The starting design is a nanobody of 118 residues, modelled against a LytTR family DNA-binding domain-containing protein from Pseudonocardia. All structures and binding effects described here come from computation, not measurement.

Target sequence: MLPVEAAGRTRYVRREDVRFVEAHGDYVRLHLPGGSHLVRIPLSRLEEHWDPHRFVRVHRSFLLHLPAVRELRSDAGGGLLAHTDAGDVPVSRRHARDLRDQLLAAATAGALDGHRAPDGDGPGSDRGRP

Starting nanobody: QVQLVETGGGLVQPGGSLKLSCAASGSTSGIDPMGWYRQAPGKQRELVATMIRIGSTFSEDSVKGRFTISRDNAKNTVYLQMNSLKPEDTAVYYCNAHDDDDEDKEYWGQGTQVTVSS

Backbone model:
């Protein structure tokens, strides 16, 4: 779990919940299934800190969480897109081969898909306690 | 090499509209994002809007709702539709483009003057 500052407060955005990061100038947009968060931080700083956690740079403006990838497809111009449940991510041509290799390695490690908490979802433990 | 050519600038009355175009030519495969900056006399160049090839956009707050960026990928051309123009929009407007890899390759057009005056 990493703190991310937004609007003068610290928010708890779990790195594992972020599907991808989109950069615009001095800002990044963190994309999650429930919405996005705009944060003032250079993309390269996130890339450096999040690299050990299966986030990879796939485009000058995008950082992709490998477990979030549901499929790869071609765009109309012949470029590669990575599809997530929070949107599509363009992959530059220099990154495409490495991305395919990294996705295979991540799948072998057994963690490309989210893991739900226990099935004993009782009425008494509803407050999102792991 | 990539060359960017802007067109569509000019003189317009407050409340009017203009549409800027920027055509990219040369080695345009892998160009992403593209966008517009502007610079008024005596001021720093500022971002107006950017667009990712797959359709994602960002616009500076002062132009949101008035300016719309769009792109024709087949023509490698980006457009800026400027509506409800105000005197404070007067500036030279520059097209900007990047290589989509981690390279520091950045391209700028010559700029096109937009003047909004009564």

Residues are numbered sequentially along each chain, not by an antibody scheme. The nanobody's second complementarity-determining region (CDR2) lies against target strands bearing Glu22, His24, Phe62 and Pro90. CDR1 reaches the target's His59 and Arg93, while the acidic CDR3 meets its Arg60, Ser92 and Arg94. Each variant is made from and compared with the parent, the best design so far.

## Isoleucine 52 to threonine

Changing isoleucine 52 to threonine weakens predicted binding. This CDR2 isoleucine rests against target Phe62. The variant cannot be placed reliably on the target, but a smaller, more polar side chain plausibly covers that aromatic ring less well.

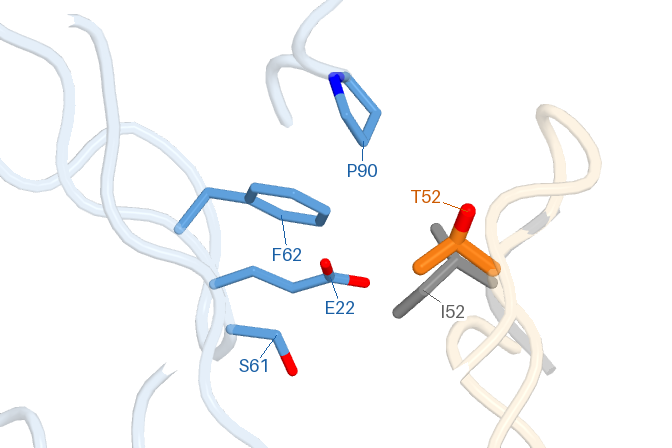
Isoleucine 52 (gray) to threonine (orange), with target Glu22, Ser61, Phe62 and Pro90 in blue. Each close-up shows one of several predicted models, with close polar atoms joined by dashes; the text follows the consensus of the predictions, so the two can differ.

## Aspartate 100 to tyrosine

The substitution of aspartate 100 to tyrosine underperforms badly in silico. The aspartate, in CDR3, fits against target His59 and Ser92, and its backbone hydrogen bonds to that of target Arg60. A bulky ring may not fit here, although the variant yields no dependable structure to confirm this.

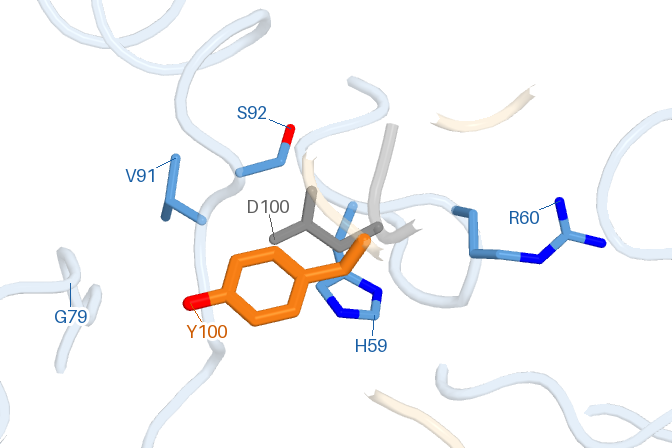
Aspartate 100 to tyrosine, beside target His59, Arg60 and Ser92.

## Glutamate 106 to lysine

With glutamate 106 changed to lysine, predicted binding is weaker. This CDR3 residue has no lasting contact with the target, and the variant's placement is uncertain, so contacts do not explain the result. Reversing a charge might make the acidic loop less suited to an arginine-bearing surface.

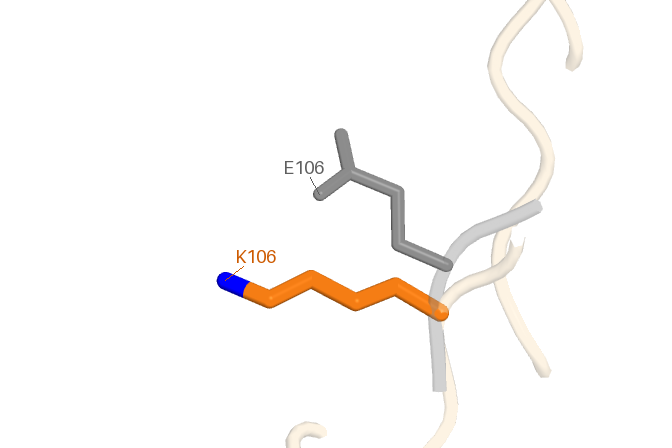
Glutamate 106 to lysine, with no target residue near enough to draw.

## Histidine 98 to leucine

Changing histidine 98 to leucine makes predicted binding much stronger. The histidine lies against target Arg60 and hydrogen bonds to it. Leucine keeps only the packing, but its CDR3 neighbours Asp99, Asp102 and Glu103 gain backbone hydrogen bonds to that arginine. The nonpolar side chain seems to let the loop settle around Arg60. Leu98 is carried forward.

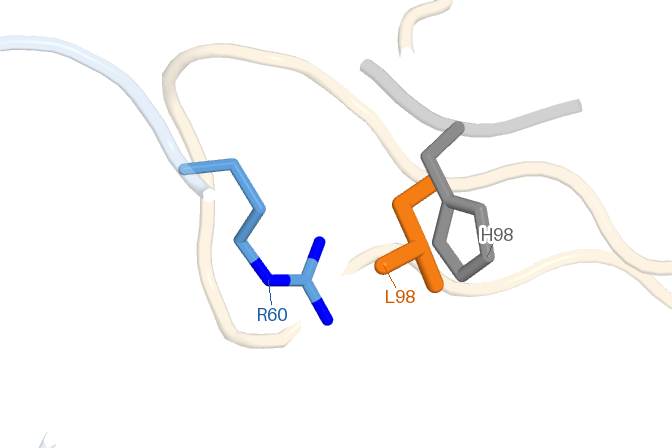
Histidine 98 to leucine, beside target Arg60.

## Phenylalanine 58 to glutamine

Predicted binding is far weaker when phenylalanine 58 is changed to glutamine. In the current parent, this CDR2 ring nestles against target His24, Tyr27 and Leu38. No reliable arrangement emerges for the variant, but a flexible amide is probably a poor match for this largely aromatic and nonpolar patch.

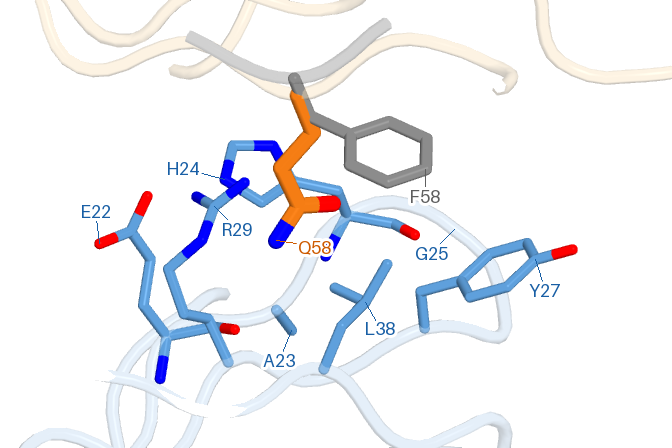
Phenylalanine 58 to glutamine, overlaid on the parent's pose, with target His24, Tyr27, Arg29 and Leu38.

## Phenylalanine 58 to asparagine

Changing phenylalanine 58 to asparagine also underperforms by a wide margin in silico. Asparagine is polar like glutamine and shorter, so it is unlikely to span target His24, Tyr27 and Leu38 as the ring does. Again, the variant's position on the target is unresolved.

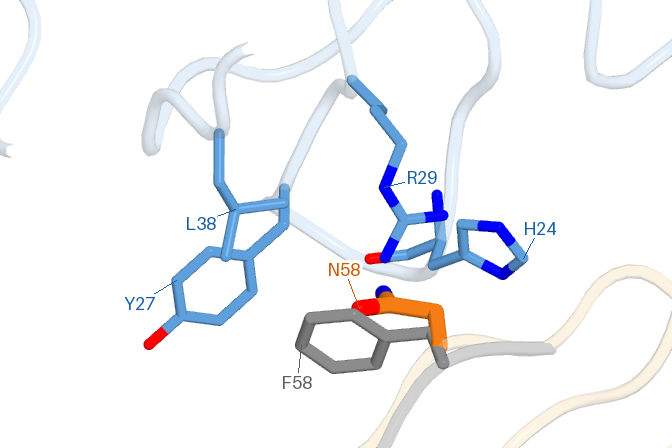
Phenylalanine 58 to asparagine, overlaid on the parent's pose, with target His24, Tyr27, Arg29 and Leu38.

## Aspartate 101 to asparagine

The substitution of aspartate 101 to asparagine gives weaker predicted binding. This CDR3 aspartate lies against target Arg94 and hydrogen bonds to its backbone and to target Ser92 and His95. Asparagine makes only a backbone hydrogen bond with Arg94, and the bond between nanobody Asp100 and target Arg60 also disappears. A carboxylate probably suits this site because it lies at the start of a target helix, where negative charge is often favored.

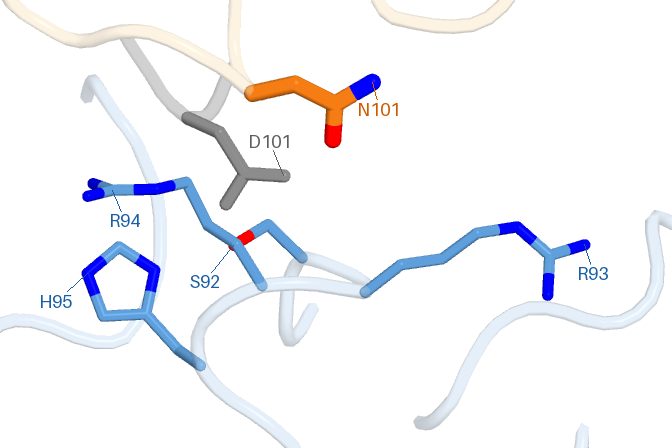
Aspartate 101 to asparagine, with target Ser92, Arg93, Arg94 and His95.

## Aspartate 101 to tyrosine

With aspartate 101 changed to tyrosine, the variant underperforms in silico. Tyrosine leans on target Arg94 and makes a backbone hydrogen bond to it, but lacks the aspartate's bonds to target Ser92 and His95. Nanobody Glu103 picks up contacts with Arg94 and His95, apparently without making up the loss.

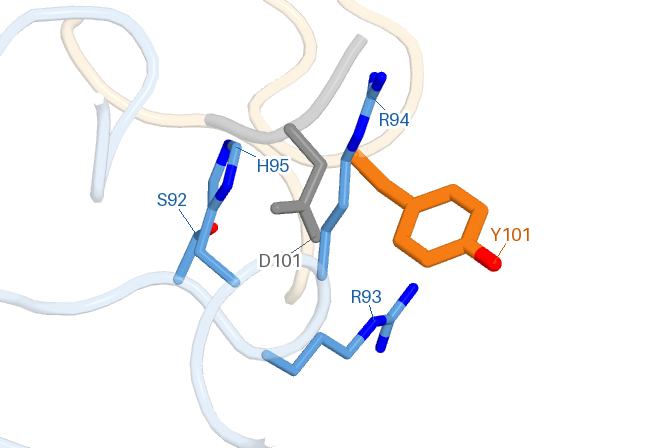
Aspartate 101 to tyrosine, with target Ser92, Arg93, Arg94 and His95.

## Threonine 50 to glutamine

Changing threonine 50 to glutamine outperforms the parent in silico. Both side chains hydrogen bond from CDR2 to target His24, so the contacts offer no clear explanation. The longer glutamine may reach the histidine with better geometry. Gln50 joins Leu98 in the parent.

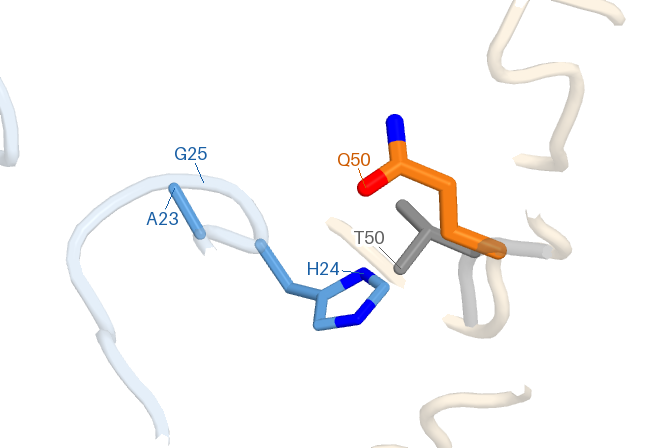
Threonine 50 to glutamine, beside target Ala23, His24 and Gly25.

## Glutamate 103 to glutamine

Predicted binding is essentially unchanged when glutamate 103 is changed to glutamine. This CDR3 glutamate forms a salt bridge with target Arg57 but also sits near the negatively charged target Glu47. Glutamine removes both attraction and repulsion, which may cancel, and preserves the contacts with target Arg60. The parent keeps Glu103.

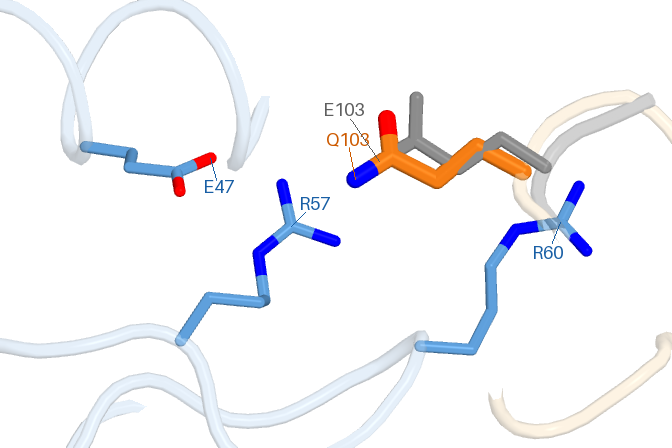
Glutamate 103 to glutamine, with target Glu47, Arg57 and Arg60.

## Aspartate 32 to glycine

Changing aspartate 32 to glycine sharply weakens predicted binding. The CDR1 aspartate rests on target His59 and hydrogen bonds to it, whereas glycine holds no persistent contact. CDR3 contacts shift too, and nanobody Asp100 gains a hydrogen bond to His59, which seems an inadequate replacement.

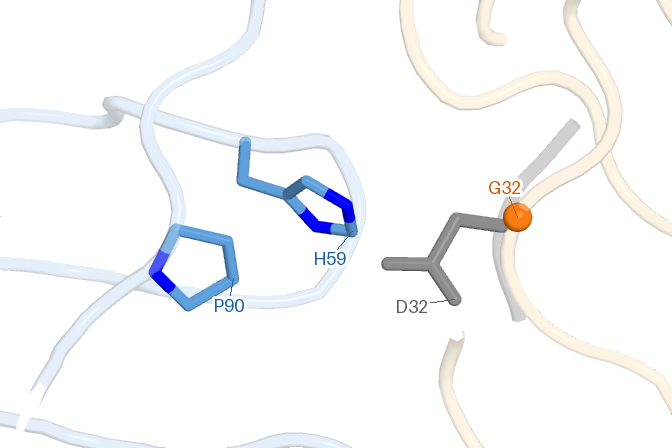
Aspartate 32 to glycine, beside target His59 and Pro90.

## Isoleucine 54 to threonine

The substitution of isoleucine 54 to threonine performs on a par with the parent in silico. Either CDR2 side chain touches target Pro90, and nanobody Arg53 gains contacts with that proline and the backbone of target Leu80. These may offset the smaller nonpolar surface. Ile54 stays.

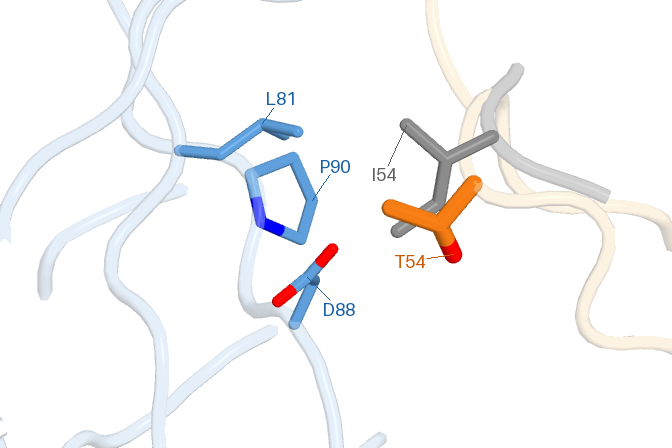
Isoleucine 54 to threonine, with target Leu81, Asp88 and Pro90.

## Serine 56 to tyrosine

With serine 56 changed to tyrosine, predicted binding is stronger. The CDR2 serine offers only a hydrogen bond to target Glu22. Tyrosine spreads across target Phe20, Glu22, His31 and Phe62 and hydrogen bonds to the backbone of target Asp88, while nanobody Ile54 now reaches target Leu81. The ring probably covers aromatic surface that serine leaves exposed. Tyr56 is carried forward.

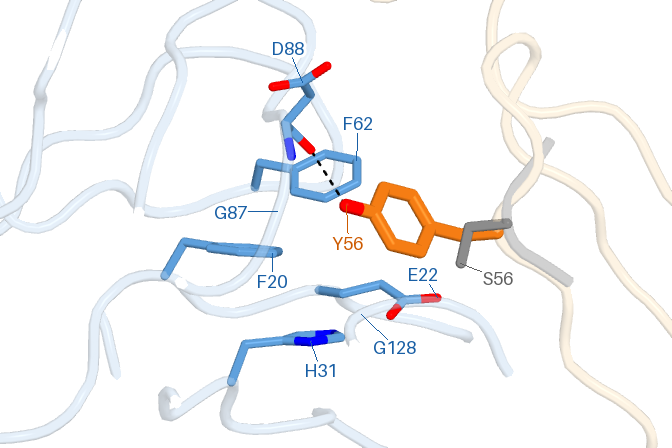
Serine 56 to tyrosine, with target Phe20, Glu22, His31, Phe62 and Asp88.

## Aspartate 100 to glycine

Changing aspartate 100 to glycine leaves predicted binding about the same. Glycine trades the aspartate's contacts with target His59, Arg60 and Ser92 for a backbone hydrogen bond to Ser92. Nanobody Asp101 releases target Ser92 and His95 but gains a salt bridge with target Arg93, perhaps in compensation. Set beside the tyrosine result, this suggests that added bulk matters more here than lost charge. Asp100 is retained.

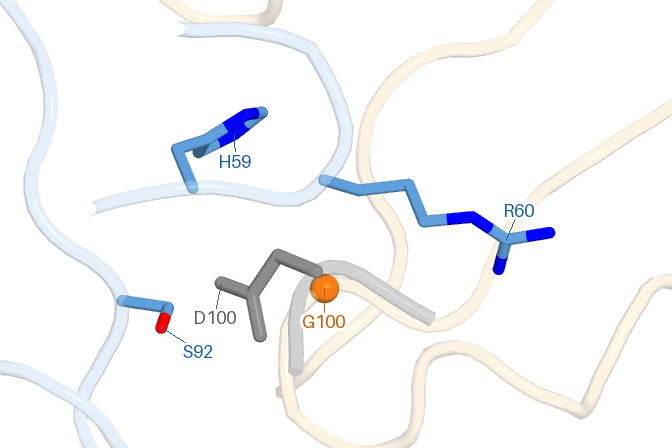
Aspartate 100 to glycine, beside target His59, Arg60 and Ser92.

## Aspartate 32 to glutamate

The substitution of aspartate 32 to glutamate underperforms severely in silico. Glutamate still touches target His59 and hydrogen bonds to it, so its own contacts do not account for the drop. Its extra length may displace nearby loops, consistent with nanobody Lys105 losing a backbone hydrogen bond to target Arg60.

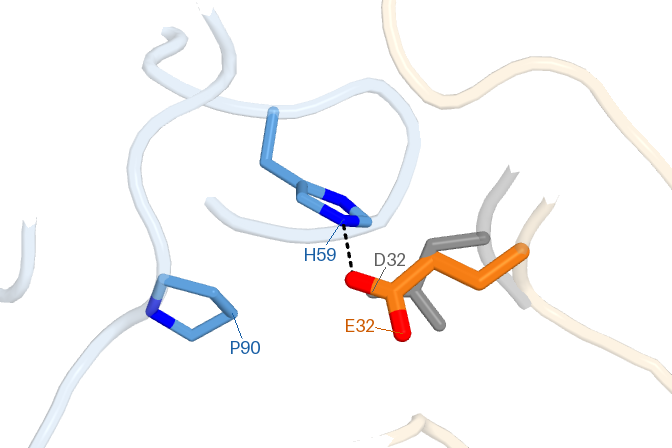
Aspartate 32 to glutamate, beside target His59 and Pro90.

## Phenylalanine 58 to serine

Changing phenylalanine 58 to serine makes predicted binding much weaker. Serine only grazes target His24 and no longer reaches target Tyr27 or Leu38. Nanobody Leu47, Gln50 and Ile52 also lose contacts with His24, suggesting that the ring helps seat this whole face of the binder.

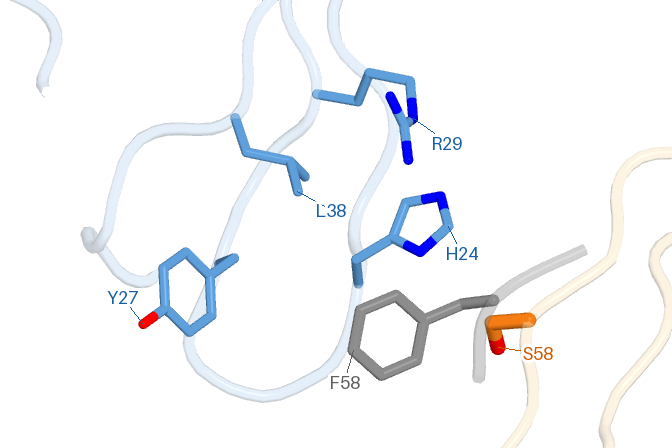
Phenylalanine 58 to serine, with target His24, Tyr27, Arg29 and Leu38.

## What the target favors

The best design combines histidine 98 to leucine, threonine 50 to glutamine and serine 56 to tyrosine. It far outperforms the starting nanobody in silico, and its interface is predicted with confidence.

Final nanobody: QVQLVETGGGLVQPGGSLKLSCAASGSTSGIDPMGWYRQAPGKQRELVAQMIRIGYTFSEDSVKGRFTISRDNAKNTVYLQMNSLKPEDTAVYYCNALDDDDEDKEYWGQGTQVTVSS

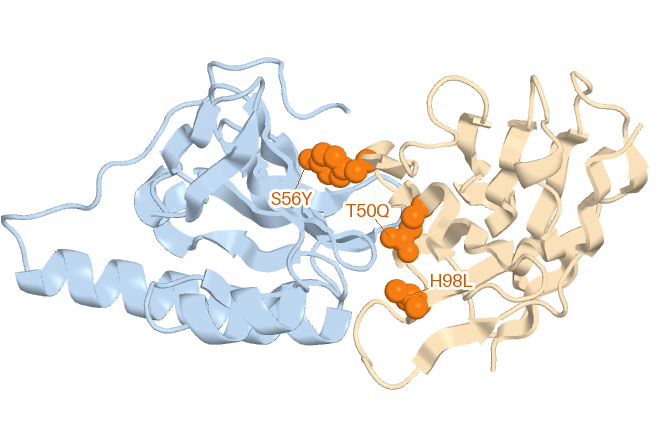
The final complex, with the target pale blue, the nanobody pale orange and the substituted side chains as orange spheres.

On the target's strands, the predictions favor aromatic side chains from the binder: Phe58 against target His24, Tyr27 and Leu38, and Tyr56 against target Phe20, His31 and Phe62. The binder's nonpolar Ile52 and hydrogen-bonding Gln50 complete this face around target His24. At target Arg60, they favor a nonpolar Leu98 with CDR3 backbone groups supplying the hydrogen bonds. Aspartate is preferred at binder position 32, facing target His59, and at position 101, facing target Ser92 and the helix that follows.

The predictions argue against smaller polar residues at binder positions 52 and 58, a bulky ring at 100, removing or lengthening the side chain at 32, losing the carboxylate at 101 and reversing the charge at 106. Threonine at 54, glycine at 100 and glutamine at 103 are each tolerated, with no predicted gain.